Mutating a helical minibinder against a Lachnospiraceae recombinase family protein

The binder covered a largely helical surface of its target, a recombinase family protein from Lachnospiraceae. Two helical stretches, a short strand and the loop between them presented hydrophobic side chains interspersed with charged ones, and the 83-residue minibinder laid three helices against them.

Target sequence: MQIYGYHRTSTKEQHLDRGIQEIERYCNEHEMALTNIFTDQETGKNFNRPRYTVLVEDVLRPGDILIVTELDRLGRNKYDTMQQIQRIKNMGVRLMVLELPTTLMDLSVMDNAMANYIKTNAFKKKE

Starting binder: NEDEEEEKKLKLFMKLFKKRLRKELDESDLLMFFLLMRMIQEGEEEDEDEEEEEQESEVARMMKEKTQKIIDKTMVELKKLLQ

Co-folded model of the target and the binder:
């Protein structure tokens, strides 16, 4: 089992990047032996992610952990992000998102969207 | 009073539903559910991308089906509590 981070950085000095520091801090606080953080440089025009590609195609193995700070680091849009989540799951890799840890996720932020979805799909069955 | 009863039912349903989501969905499914809710909250403005999204939305479709199963189970649980 290896623990990797992935981040997209806009800074030239990666050690000053808040996302990289956050991954490192999380691992230290939870006694997780971070193997490496793969980093892509944000260019601004194209969604270029060569390090992510190497990470998922050549480096990650079943049982590994991949840590990111936010979901939007994994994909160019929400559909691509969903595809990457499924891909990582299919590889047997545990995806950890520091912004939204599953044990601490507060679903209350989605109450309005959930309520509307529930009204349509649970309560509008013609009663 | 009927409006109060409906609102109480919805609130109880939401509580049971959230509890069941955390119980039945693994970490990846919860992330998928979260993204699904964000897509719904941000609206239906992507109607022009329907053709190119058919394969890309397959994961979303599977998540909607899993969510509906949890909704159905939660409704059964709610009816038992309100009998």

No affinities were measured, and every structure and outcome described here is a prediction. Each mutant was built on the current lead, the best design up to that point, and compared with it. Mutated residues always belong to the binder, and the partners they touched belong to the target.

The first mutant was M14I+L35P. Met14, in the first helix, lay against the target's Asp111, Met114 and Ala115, while Leu35, in the second, met Leu71, Thr81 and Met82. The pair was predicted to be strongly deleterious, and no reliable complex could be modelled. Proline is the likelier cause, since it lacks the backbone NH needed for helical hydrogen bonding, although Ile14 was not tested alone.

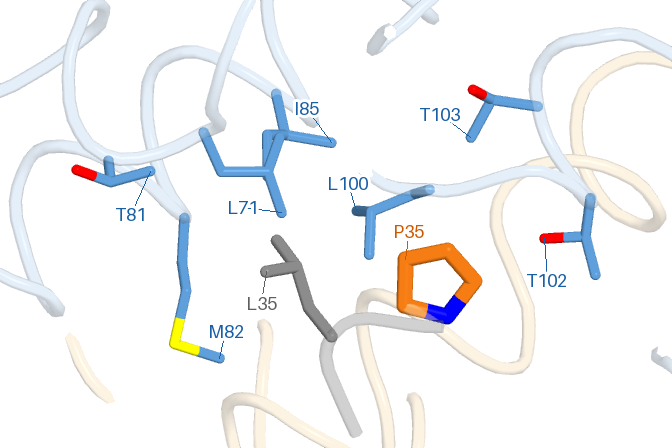
L35P near target Leu71, Thr81 and Met82, with the old side chain in gray, the new one in orange and target residues in blue. In every panel, a dashed line is a polar contact in that particular model; the text goes by what most predictions agree on, which may be fewer bonds.

R38E reversed a charge in the second helix, where Arg38 had rested against Lys78 and Met110. This mutation was predicted to be beneficial, and the mutant became the current lead. Glu38 gave up Met110 but formed a salt bridge with Lys78. Replacing a positive charge beside a lysine with a negative one plausibly explains the gain, though a few contacts shifted elsewhere too.

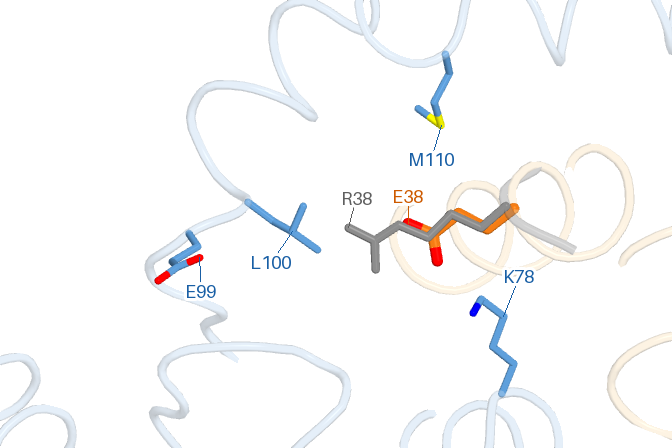
R38E with target Lys78, Glu99 and Met110.

E38R+A60L restored the arginine in place of the glutamate paired with Lys78, and enlarged Ala60, which touched Met82 from the third helix. The prediction was neutral, so the lead stood. Arg38 now found a salt bridge with Glu99, and Leu60 reached Tyr79 as well as Met82. Either contact may have offset the loss of the Lys78 pairing.

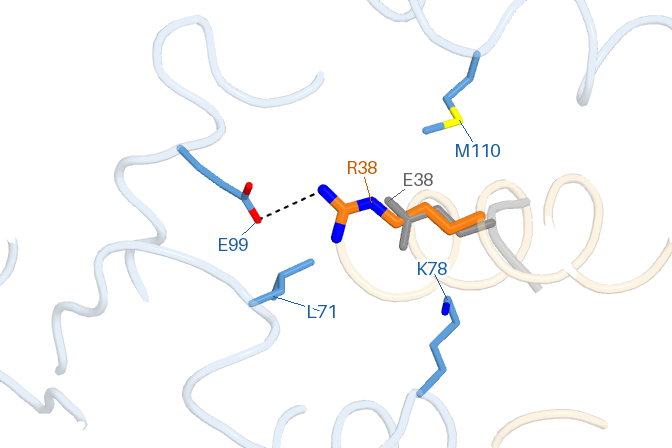
E38R with target Lys78, Glu99 and Met110.

In E6Q+K9I+E27S+S28L, Glu6 had no lasting partner, Lys9 grazed Phe123, Glu27 formed a salt bridge with Arg94, and Ser28 lay against Lys89. Together the mutations were predicted to be neutral and were not kept. Ile9 settled on Phe123 and Leu28 spread over Ile85, Lys89 and Leu95, but neither Gln6 nor Ser27 held a contact. Added hydrophobic packing may simply have balanced the lost salt bridge.

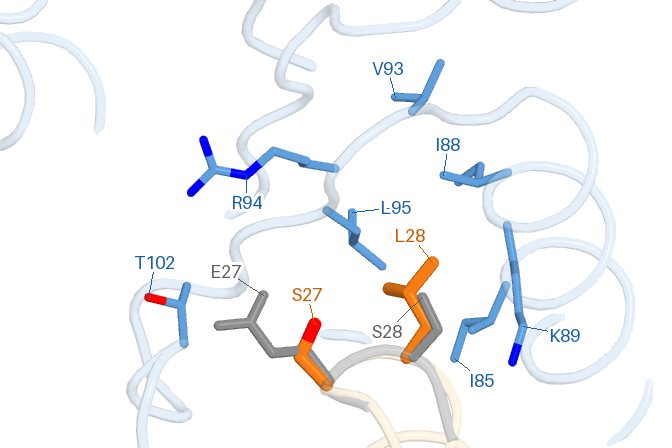
S28L and E27S with target Ile85, Lys89, Arg94 and Leu95.

F34I+M39F altered two hydrophobic residues of the second helix: Phe34, which touched Leu104 and Met110, and Met39, which lay along Lys78. A deleterious effect was predicted, and the lead was unchanged. Ile34 kept both partners and added Leu100, whereas Phe39 only skimmed Lys78. A rigid ring may follow the lysine's carbon chain less well than flexible methionine, but the two effects were not separated.

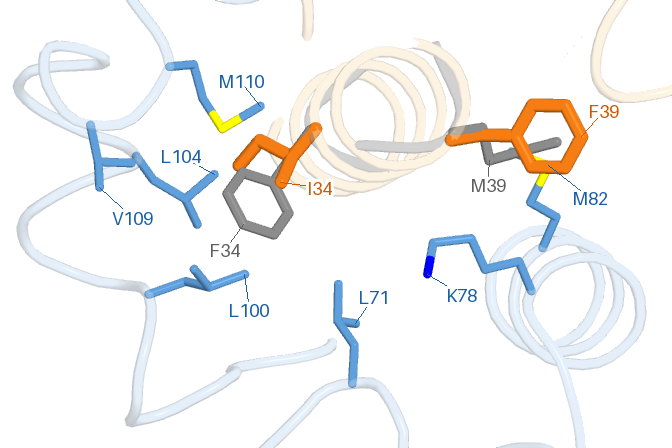
F34I and M39F with target Lys78, Leu100, Leu104 and Met110.

Next came M14L+S28A. Met14 then contacted Asp111, Met114, Ala115 and Ile118, and Ser28 still sat against Lys89. The combination was predicted to be beneficial, and both mutations were carried forward. Leu14 retained only Asp111 and Met114, and Ala28 stayed on Lys89, so the contacts do not explain the gain. Alanine favors a helix more than serine does, which may have helped.

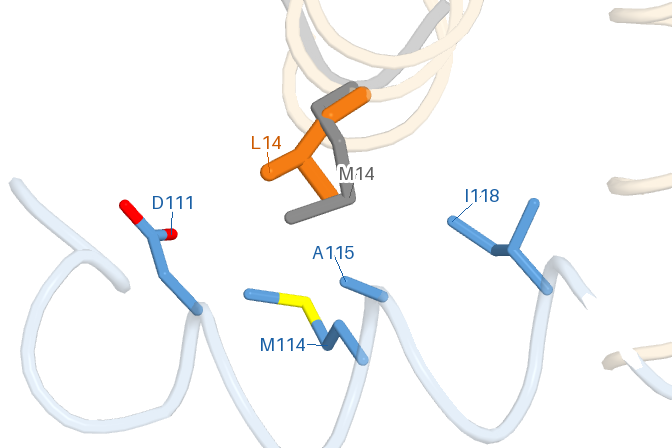
M14L with target Asp111, Met114, Ala115 and Ile118.

I40V+Q41E+E45V+E48N covered the end of the second helix and the following loop. Ile40 rested on Tyr117, Gln41 brushed Ala113, and Glu45 and Glu48 had no stable partners. Predicted to be beneficial, this mutant became the current lead. Val40 kept Tyr117, Glu41 sat more firmly against Ala113, and the two loop positions remained free. Elsewhere, binder Lys18 gained a hydrogen bond to Ser108. A closer fit at the helix end is possible, but no single mutation can take the credit.

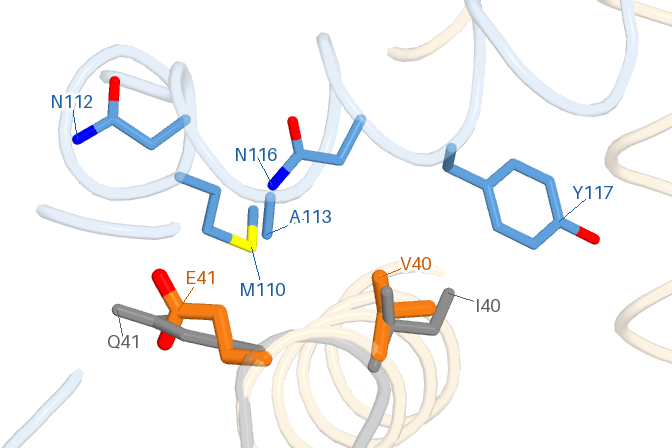
I40V and Q41E with target Ala113, Asn116 and Tyr117.

F33Y+L35F+E38R+A60M changed Phe33, which lay on Met110 and Met114; Leu35, nestled among Leu71, Lys78, Thr81 and Met82; Glu38, beside Lys78; and Ala60, against Tyr79. The result was predicted to be severely deleterious, with no dependable binding mode, and was discarded. Arg38 and a larger residue at 60 had been tolerated together earlier. Suspicion therefore falls on a ring crowding the pocket at 35, or on the hydroxyl of Tyr33 entering a methionine patch.

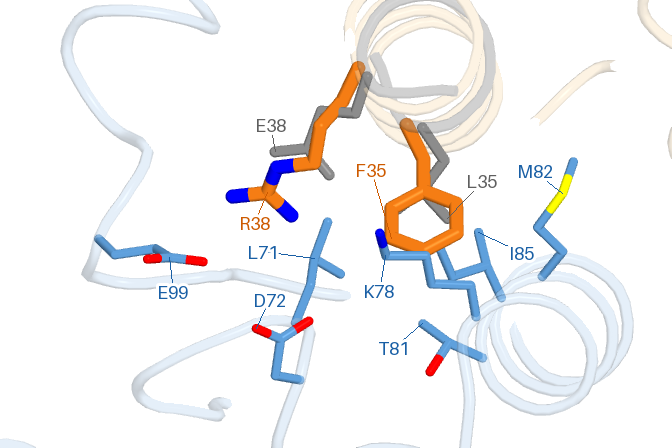
L35F and E38R with target Leu71, Lys78, Thr81 and Met82.

In L31M+F34M+L35I+Q55G, Leu31 had touched Ile85, Leu95, Val97 and Leu104, and Phe34 had touched Leu100 and Met110. Leu35 occupied its pocket, and Gln55, in the loop, met Gln83. The set was predicted to be neutral and left the lead in place. Met31 exchanged Leu104 for Leu71, and Ile35 preserved all of leucine's partners, while Met34 lost Met110 and Gly55 lost Gln83. The pocket thus seemed to accept another aliphatic side chain of the same size.

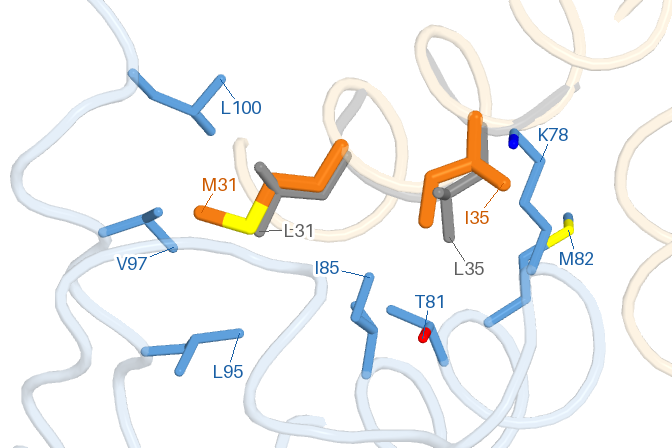
L31M and L35I with target Thr81, Met82, Ile85, Leu95 and Val97.

K9V+F33M replaced Lys9, at the edge of Phe123, and Phe33, on Met110 and Met114. This pair was predicted to be deleterious and was dropped. Val9 made a firmer contact with Phe123, but Met33 lost Met114 and hardly reached Met110. Aromatic rings pack well against methionine, so losing the ring is a reasonable explanation, although several contacts elsewhere also changed.

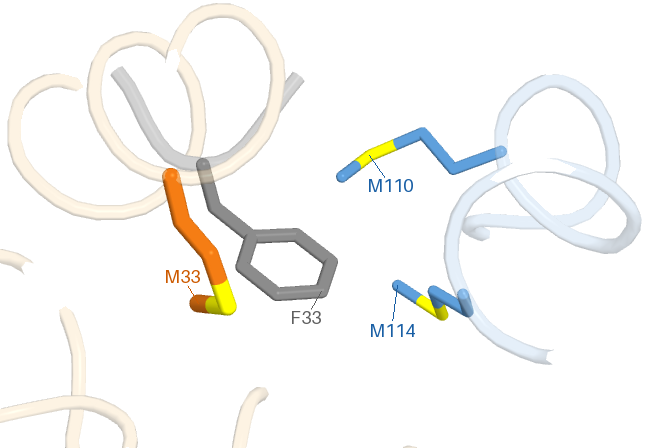
F33M with target Met110 and Met114.

L35Y+M39Q+M75L involved the pocket residue Leu35, Met39 against Lys78, Tyr79 and Met82, and Met75 against Ala122 and Phe123. The mutant was predicted to be highly deleterious, with no credible placement on the target, so the lead stayed. As with Phe35, an aromatic ring at this position accompanied loss of the complex, suggesting a size limit. Polar Gln39 on a hydrophobic patch, or Leu75, could also have contributed.

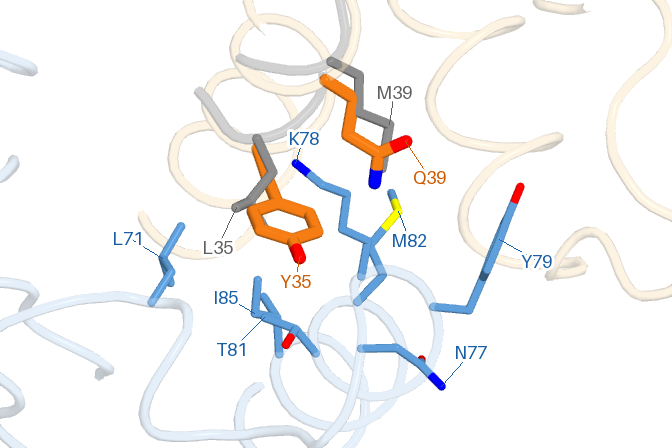
L35Y and M39Q with target Leu71, Lys78, Tyr79 and Met82.

K9R exchanged one basic residue for another where Lys9 grazed Phe123. The prediction was neutral, and lysine was retained. Arg9 made the same glancing contact, as might be expected of a conservative change at the rim of an interface.

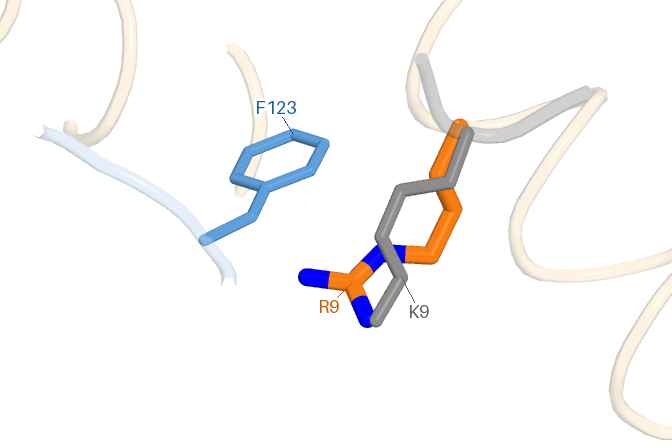
K9R with target Phe123.

L31M+L35I+S57P revisited Leu31, on Ile85, Leu95, Val97 and Leu104, and Leu35, in its pocket, together with Ser57, a loop residue without a steady partner. This combination was predicted to be beneficial and became the current lead. Met31 touched Leu71, Leu95 and Val97, Ile35 kept the pocket contacts, and Pro57 gained Tyr79 and Gln83. Proline can stack on tyrosine and stiffen a loop, which makes it an attractive explanation. However, the earlier neutral mutant with Met31 and Ile35 also carried F34M and Q55G, so the proline's effect was not isolated.

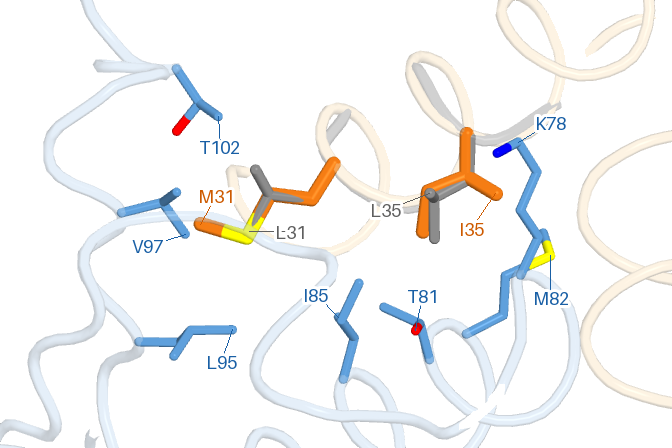
L31M and L35I with target Thr81, Met82, Leu95 and Val97.

F34M was then made alone, replacing the ring that lay on Leu100 and Met110. It was predicted to be neutral, and Phe34 stayed. Met34 held only Leu100, while binder Met32 picked up Gln86. Position 34 apparently did not require an aromatic side chain.

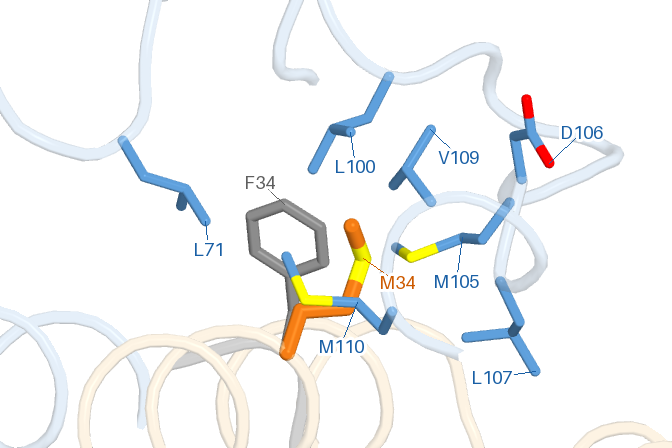
F34M with target Leu100 and Met110.

In K18Y+I35L+E38S+A60F, Lys18 had lain against Leu107 and Met114 while forming a salt bridge with Asp111. Ile35 filled the pocket, Glu38 touched Lys78, and Ala60 touched Tyr79. The mutations were predicted to be deleterious as a group, and none was kept. Tyr18 preserved the packing but not the salt bridge, and Ser38 scarcely reached Lys78. Leu35 matched isoleucine's contacts, and Phe60 added Met82. Removing two charges that complemented the target probably outweighed the extra packing.

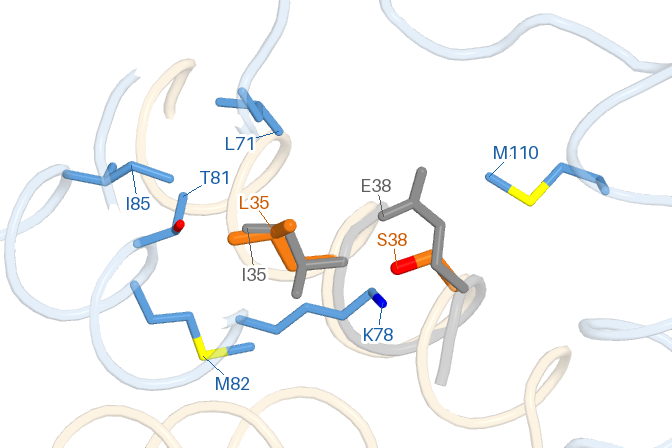
I35L and E38S with target Leu71, Lys78, Thr81 and Met82.

E44D+K79E changed binder Glu44 in the loop and binder Lys79 in the third helix, neither of which had a stable partner. A neutral effect was predicted, and the lead was retained. The new residues were equally unengaged, which probably explains why even a charge reversal mattered little.

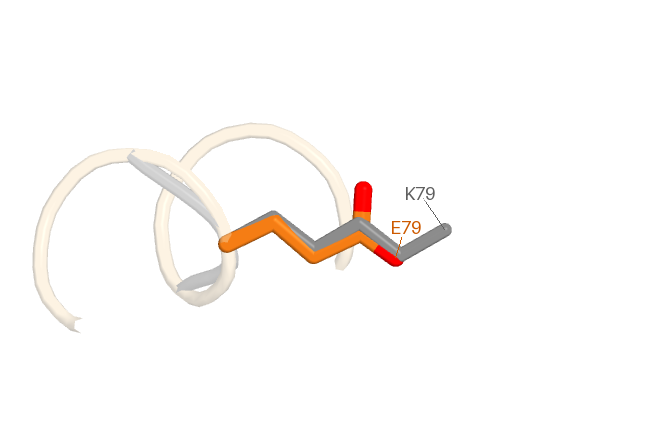
K79E, with no target residue close enough to be drawn.

E27S+L36S+P57V replaced Glu27, paired with Arg94; Leu36, against Tyr117; and Pro57, on Tyr79 and Gln83. The mutant was predicted to be strongly deleterious, gave no trustworthy complex and was set aside. Ser27 had appeared in a neutral mutant, and earlier leads had managed without Pro57. That points tentatively to Ser36, a small polar residue in a hydrophobic face, though the losses may have compounded.

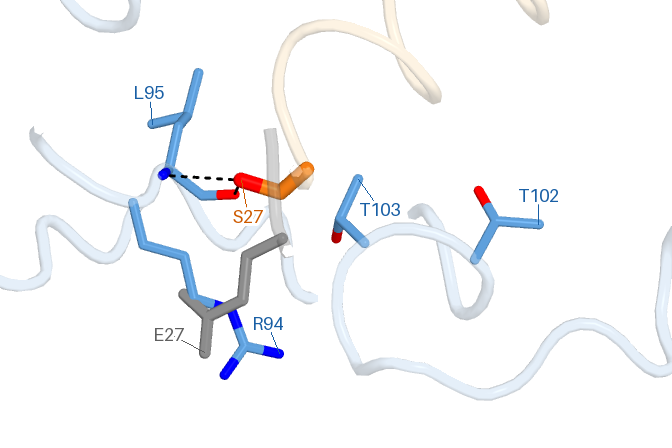
E27S with target Arg94 and Leu95.

The best design overall was the lead produced by L31M+L35I+S57P, which also carried R38E, M14L+S28A and I40V+Q41E+E45V+E48N. It was predicted to bind far better than the starting design, with a confidently modelled interface.

Final binder: NEDEEEEKKLKLFLKLFKKRLRKELDEADLMMFFILMEMVEEGEVEDNDEEEEEQEPEVARMMKEKTQKIIDKTMVELKKLLQ

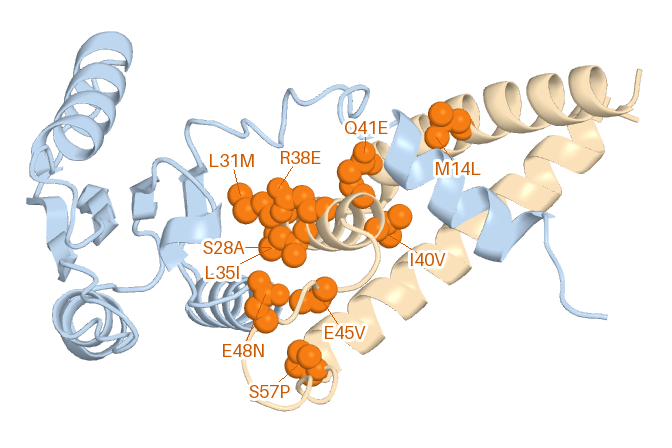
The final complex, with the target in pale blue, the binder in pale orange and side chains that differ from the start as orange spheres.

The predictions favored a hydrophobic second helix at the center of the interface. Binder position 35 suited leucine or isoleucine in the pocket formed by target Leu71, Lys78, Thr81 and Met82. Position 31 took leucine or methionine against Leu95 and Val97, and position 34 accepted phenylalanine or methionine on Leu100. Phenylalanine at 33, leucine at 36 and methionine at 39 appeared worth keeping, although they were only changed alongside other residues. Binder Leu10, Phe13, Phe17, Met32, Met37 and Ile71 supplied further packing but were never varied.

Around this core, the models favored complementary charges: an acid at binder position 38 near target Lys78, and lysine at 18 beside Asp111. Leucine at 14, alanine at 28, valine at 40 and loop proline at 57 all arrived in mutants predicted to be beneficial, while positions 9, 44 and 79 offered little in the variants tried. The predictions argued most consistently against proline or an aromatic ring at 35 and, more tentatively, against polar replacements in the second helix's hydrophobic face.